What makes a nanobody a better partner for an Apioideae phytocyanin domain

The target is a phytocyanin domain-containing protein from Apioideae, and the sequence shown may be one domain of it: MGQKVAITVPDTAPKQLATPAPVSSSGKDMSDDAVTTHIVGDEFGWSPSSGGASDYKAWASNRIFLVGDVLVFKFVNKLQDVALVPKSAYENCDTKKSAIAVYKTSPATVILNSAGYHYFTTTNPLMCDFGQQLVVNVRGR
The binder is a nanobody, a single antibody domain numbered here straight along its chain, and the first reference is: QVQLVETGGGLVQPGGSLRLSCTASGFTISTKFMTWYRQAPGKQRELVAVIEPSGDRTNYTDSVRGRFTISRDNTKNMVYLQMNSLKPEDTAVYYCNVVGSESWGQGTQVTVSS

The two are predicted to dock like this:
Amino acid sequence: MGQKVAITVPDTAPKQLATPAPVSSSGKDMSDDAVTTHIVGDEFGWSPSSGGASDYKAWASNRIFLVGDVLVFKFVNKLQDVALVPKSAYENCDTKKSAIAVYKTSPATVILNSAGYHYFTTTNPLMCDFGQQLVVNVRGR
Amino acid sequence: QVQLVETGGGLVQPGGSLRLSCTASGFTISTKFMTWYRQAPGKQRELVAVIEPSGDRTNYTDSVRGRFTISRDNTKNMVYLQMNSLKPEDTAVYYCNVVGSESWGQGTQVTVSS
């Protein structure tokens, strides 16, 4: 039984192998300006699952992702990673040559710096085929 | 404590077969994706095969597809690798593991040599 809890946050940094960034408020003090940190997969974390990509699709479906929000991927170091990829690489699991960014240190903190669809998987195509995949639609502030 | 014990390696001629076994203790594999890796001398450890918790779906690296078969017996807490049509380039220490684990067993040596 898969369990997911919704938390809403975004951001993007292409070379980021960083500790999780704290949530900060700006001088704007608007509720829509708050940065949300999203723990990908909640307690399940970032791993292949029997539900495959549907589990991460479900996790994402109850959330709003805004420019500036943060994704946090929790996985076991050295054997797993996170790859930001183009849509075609995401769909075909052709991820090693096409990765825009690779995050190899857990927790991987990804800042959602631009609006639009962002496609995440792993550089290991065998695990990508088992649905270690996430797509988020990032909205402007 | 999590332990993985690999057995079944040995010396075999090209074209031969071996069956590797992996016994897991300290956790139940039934909910876990299980893997086989191999490491040849002087090379990085590489993923060879993966099997989902139910055993219904498997995947393999291209160099072994059609020759190797990963399987599992959740009631015995065991994972297997059937290795057919062995080639000298399959020579390596073979390790099983749980997806997401940095805990490795000692592995089992497979040597394919005429």
Every structure and every binding effect described here is computed, not measured in a laboratory.

Q: Two substitutions arrive together in the nanobody: F33W in CDR1, the first binding loop, and G100W in CDR3, the third. In the reference, F33 packs against the target's P48, S49 and F130, while G100 only grazes V76 and Q80. Does the pair hurt or help the binder's binding to the target?

A: It hurts, and the predicted loss is large, so the reference stays as it is. The model finds no reliable placement for either tryptophan, leaving no new contacts to read. Both side chains are larger than the ones they replace, so crowding is a plausible reason, but the pair cannot show which one matters more.

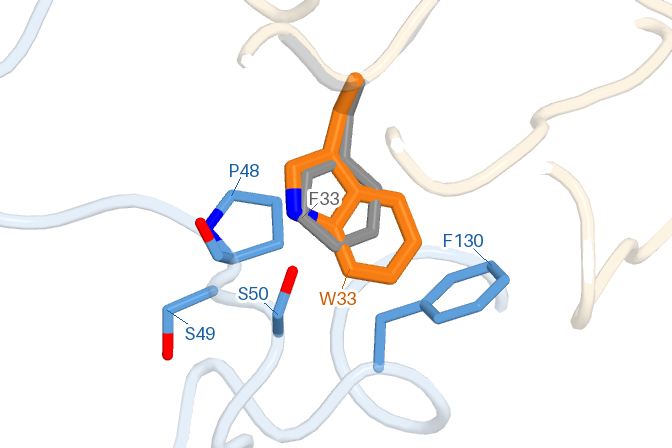
F33W laid onto the earlier design's pose, with the old side chain in gray, the new one in orange and the target's P48, S49, S50 and F130 in blue. The close-ups each come from a single predicted structure, whose polar contacts are dashed; some don't hold up in repeat predictions, and the text doesn't count them.

Q: The next design pairs V50I in CDR2, the second binding loop, with S101R in CDR3. V50 packs on the target's M127 and F130, and S101 has only a marginal contact with V76. Does this variant gain or lose affinity for the target?

A: It is predicted to gain affinity, and both substitutions carry forward into the new reference. I50 now packs on L126 and F130, while R101 still makes only slight contact with V76. The larger greasy side chain at 50 probably suits these hydrophobic neighbors, though the gain belongs to the pair as tested.

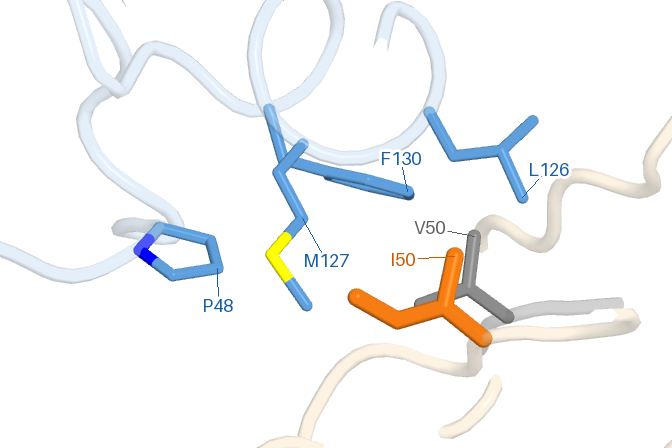
V50I beside the target's P48, L126, M127 and F130.

Q: Now P53Q in CDR2 comes with E102S in CDR3. In the reference, P53 lies at the edge of the target's S50, and E102 lightly touches V76 and N77. Is this pair something you'd regret ordering, binding-wise?

A: Probably: binding is predicted to get much worse, and the reference is kept. Neither new side chain is placed with confidence. Serine is shorter than glutamate and has no charge, which may cost something at 102, but P53Q could equally be to blame.

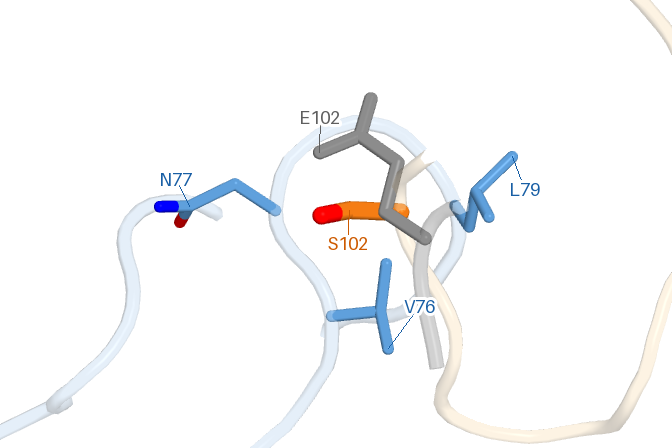
E102S laid onto the earlier design's pose, near the target's V76, N77 and L79.

Q: R101N is a single substitution in CDR3, at a residue whose contact with the target's V76 is slight. Would you expect it to destabilise the binder–target complex?

A: Yes, the complex is predicted to be less stable, so R101 remains in the reference. N101 has no lasting contact with the target, and the whole pose shifts. Asparagine is shorter and uncharged, so it may simply reach less far, but so faint a contact explains the result only in part.

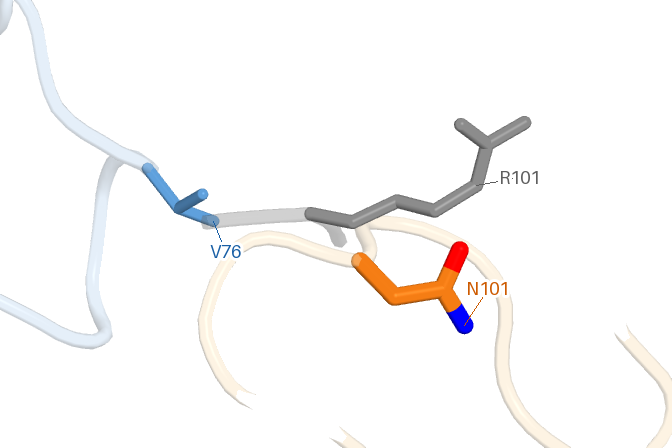
R101N near the target's V76.

Q: F33K puts a positive charge in CDR1, where F33 packs on the target's P48, S49, S50 and F130. How would you characterise its impact on the bound state?

A: The bound state is predicted to be strongly destabilised, and the reference does not change. K33 forms a hydrogen bond to the backbone of F130 and still packs on that residue, but its packing on P48, S49 and S50 is gone and the pose moves. A charged side chain is likely a poor replacement for a greasy one here, even with a hydrogen bond in return.

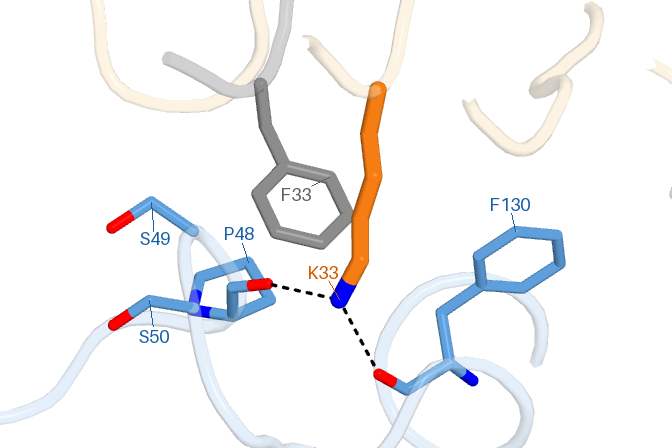
F33K beside the target's P48, S49, S50 and F130.

Q: Two tyrosines come next, F33Y in CDR1 and E102Y in CDR3. F33 has the same packing as before, and E102 touches V76 and N77 lightly. Do they hurt or help binding to the target?

A: They hurt, with a large predicted loss, and the reference holds. The model commits to no placement for either tyrosine. F33Y adds a polar hydroxyl to a side chain in a largely greasy contact, while E102Y removes a negative charge; either could contribute, and this design does not separate them.

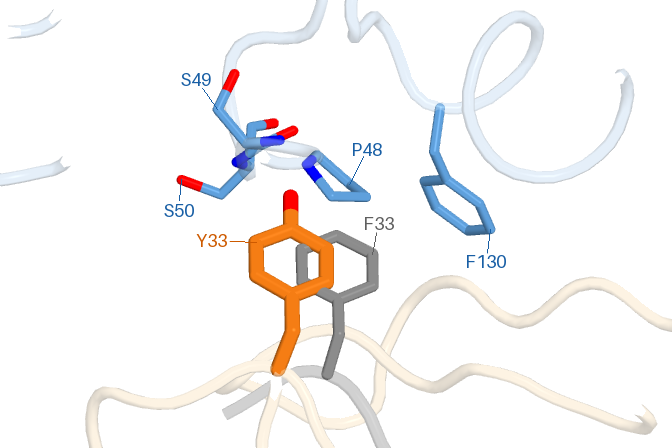
F33Y beside the target's P48, S49, S50 and F130.

Q: F33D and E102T change the same two positions, starting from the same contacts. Does this variant gain or lose affinity?

A: It is predicted to lose a great deal of affinity, so neither substitution is kept. Again, no trustworthy placement emerges. Aspartate is small and charged, and probably cannot replace the packing of F33, although E102T may share the blame.

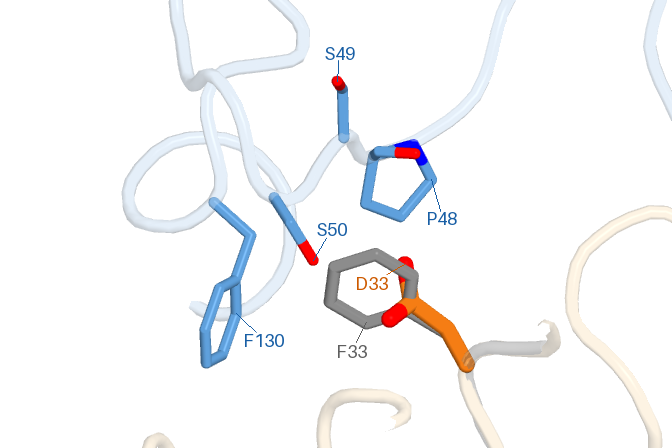
F33D laid onto the earlier design's pose, near the target's P48, S49, S50 and F130.

Q: R57T in CDR2 is combined with R101W in CDR3. R57 packs on the target's F130, and R101 barely reaches V76. Is this a pair you'd regret ordering, binding-wise?

A: Probably, since binding is predicted to get worse, and both arginines stay in the reference. T57 still packs on F130, and W101 makes slight contact with V76 and L79. Contacts are therefore not obviously missing. The loss of two positive charges may matter, since the target's acidic D129 lies near position 57.

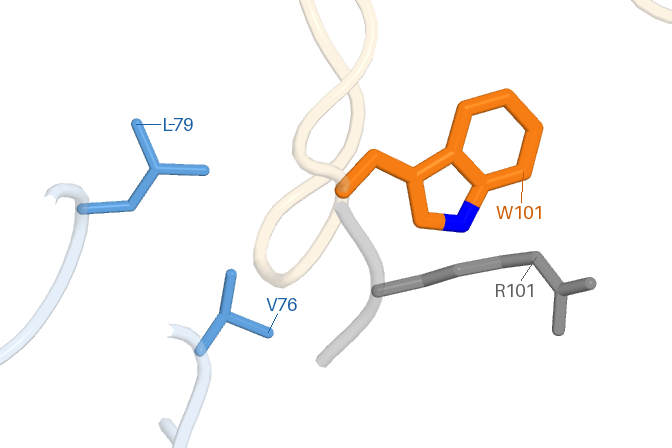
R101W near the target's V76 and L79.

Q: F33Y returns, this time with N59D in CDR2. N59 packs on the target's L126 and hydrogen-bonds to D129, while F33 packs on P48, S49, S50 and F130. Would you expect the pair to destabilise the complex?

A: Yes, strongly, according to the prediction, and the reference is unchanged. Neither new residue is confidently placed. D59 would bring a negative charge towards the target's negative D129, so repulsion is a likely contributor, with F33Y as a possible second.

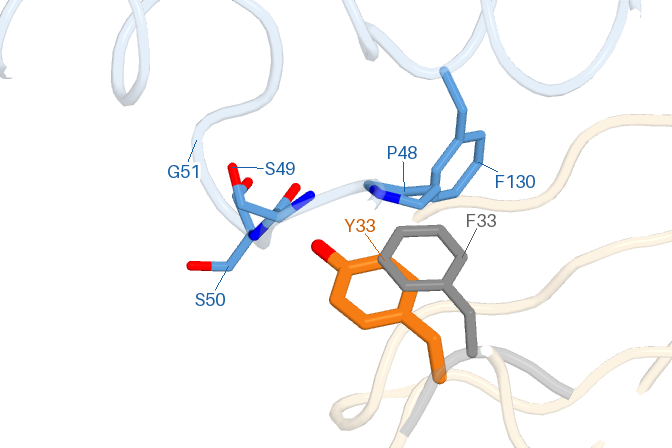
F33Y beside the target's P48, S49, S50, G51 and F130.

Q: Neighboring CDR2 residues change together in R57W and T58D. R57 packs on F130, and T58 just brushes the same target residue. How would you characterise the impact on the bound state?

A: The bound state is predicted to be strongly destabilised, and the reference stays put. No dependable placement is found for W57 or D58. Together they remove a positive charge and add a negative one close to D129, a change that probably works against binding, whatever each does alone.

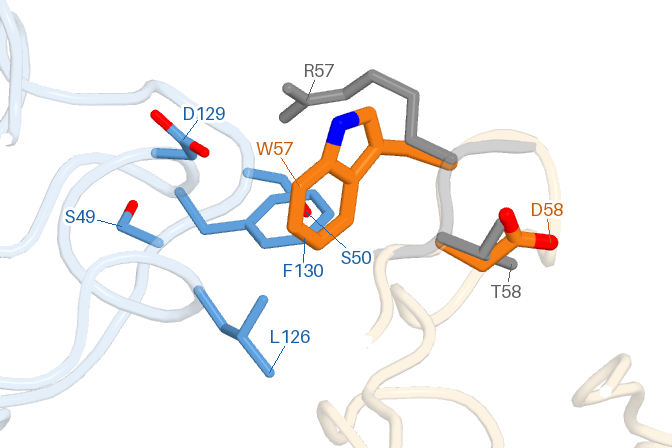
R57W and T58D laid onto the earlier design's pose, near the target's S49, S50, L126, D129 and F130.

Q: F33I is made alone, replacing the aromatic ring that packs on the target's P48, S49, S50 and F130 with a branched aliphatic side chain. Does it hurt or help?

A: It helps, by prediction, and I33 joins the reference. I33 packs on P48, S49 and F130. The pose shifts, P53 now packs on S50, and R57 gains a salt bridge with D129. Isoleucine is smaller than phenylalanine but still greasy, so it may keep the useful packing while letting the neighboring loop settle better.

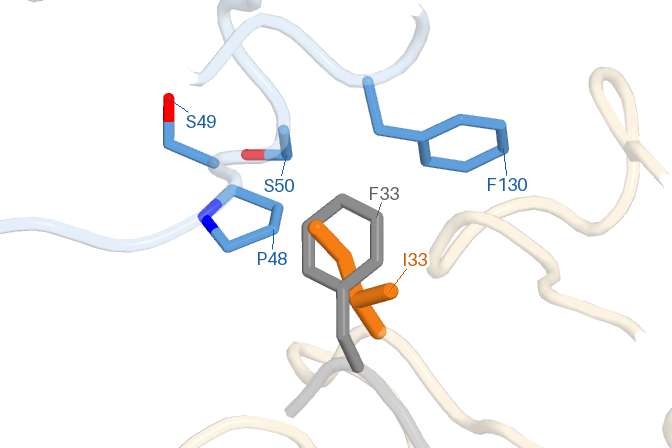
F33I beside the target's P48, S49, S50 and F130.

Q: T58L in CDR2 swaps a small polar residue for a larger greasy one. T58 has only a faint contact with the target's F130. Does the variant gain or lose affinity?

A: It is predicted to lose affinity, and T58 is retained. L58 touches F130 no more firmly than threonine did, while the pose shifts and I50 no longer packs on L126. That lost packing may account for some of the decline, but the contacts do not say why leucine causes it.

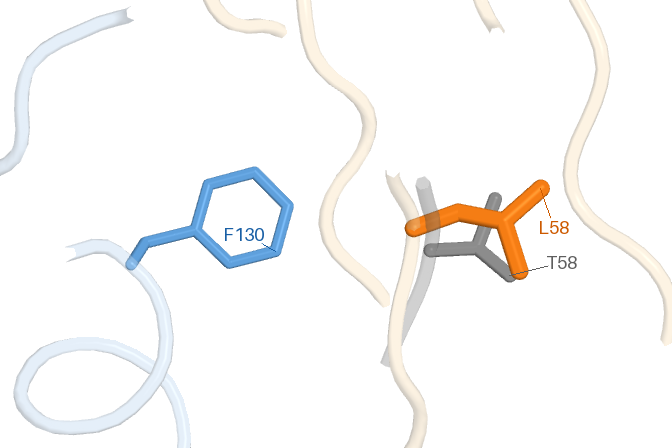
T58L near the target's F130.

Q: N59V, also in CDR2, replaces a residue that packs on the target's L126 and hydrogen-bonds to D129. Is it something you'd regret ordering, binding-wise?

A: Probably, as binding is predicted to get much worse, and N59 stays. V59 packs on L126, D129 and F130, and other packing appears around it: I50 on M127 and T61 on L126. However, valine cannot make the side-chain hydrogen bond to D129, and in the shifted pose R57 loses its salt bridge to that residue. Extra greasy contact probably does not repay those polar losses.

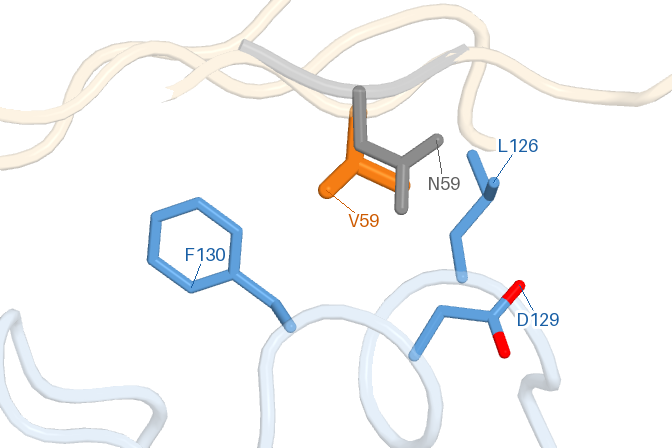
N59V beside the target's L126, D129 and F130, with the old binder laid onto the new pose.

Q: K32Y in CDR1 is paired with E102D in CDR3. K32 has no lasting contact with the target, and E102 packs on V76. Would you expect the pair to destabilise the complex?

A: No, the complex is predicted to be more stable, and both substitutions enter the reference. Y32 packs on the target's P14 and Q16, the backbone of T31 hydrogen-bonds to Q16, and V98 packs on P14. D102 keeps the contact with V76 and the negative charge. Most new contacts lie around Y32, whose broad aromatic ring likely suits a proline, but the pair was not split.

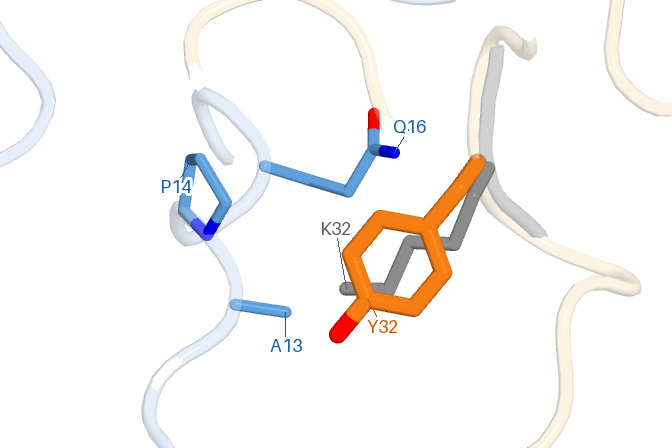
K32Y beside the target's A13, P14 and Q16, with the old binder laid onto the new pose.

Q: N59Q lengthens the CDR2 side chain that packs on L126 and hydrogen-bonds to D129, while keeping its amide group. How would you characterise its impact on the bound state?

A: The bound state is predicted to be destabilised, so N59 remains. Q59 still hydrogen-bonds to D129 and packs on D129 and F130, but no longer on L126. The longer side chain may sit less well against that part of the target.

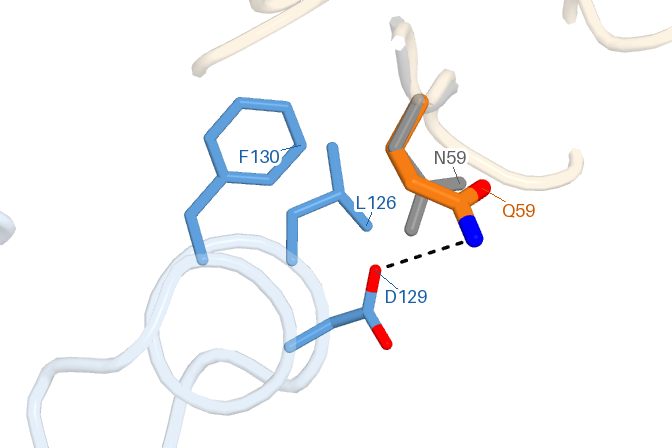
N59Q beside the target's L126, D129 and F130.

The best design overall is therefore the one carrying V50I, S101R, F33I, K32Y and E102D, and its predicted improvement over the starting nanobody is large. Its sequence is: QVQLVETGGGLVQPGGSLRLSCTASGFTISTYIMTWYRQAPGKQRELVAIIEPSGDRTNYTDSVRGRFTISRDNTKNMVYLQMNSLKPEDTAVYYCNVVGRDSWGQGTQVTVSS

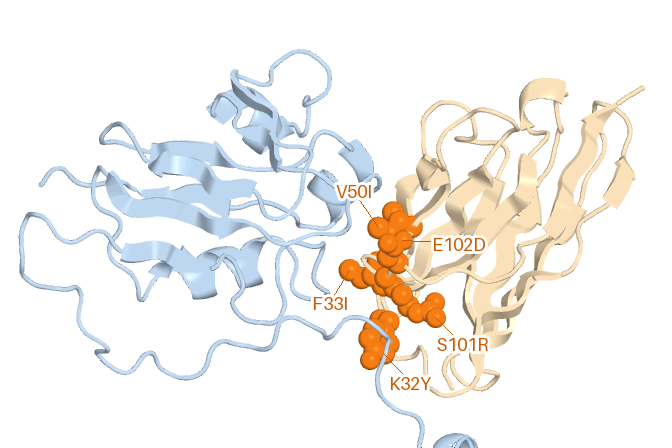
The whole final complex, with the target in pale blue, the binder in pale orange, and the side chains that differ from the start as orange spheres.

What does this target want from a binder? The predictions favor a compact, greasy side chain at 33, against P48, S49 and F130. Isoleucine does better than phenylalanine there; lysine alone does much worse, and tryptophan, tyrosine and aspartate appear only in failing pairs. At 50, isoleucine packs well on L126 and F130, though its benefit was seen only alongside S101R.

Around D129, the predictions favor N59 and R57. N59 combines a hydrogen bond with packing on L126, and valine, glutamine and, in a pair, aspartate all fall short. R57 offers a positive charge to the acidic D129, and both pairs that remove it do worse. T58 is best left alone, since leucine is unfavorable there and aspartate fails in a pair.

At the edge of the site, an aromatic residue at 32 can reach P14 and Q16, and an acid at 102 looks worth keeping, though neither effect was isolated. Arginine at 101 is favored over asparagine, for reasons the contacts leave partly open. Above all, the predictions warn against extra bulk or charge at 33, added negative charge near D129, and trading N59's hydrogen bond for more greasy contact.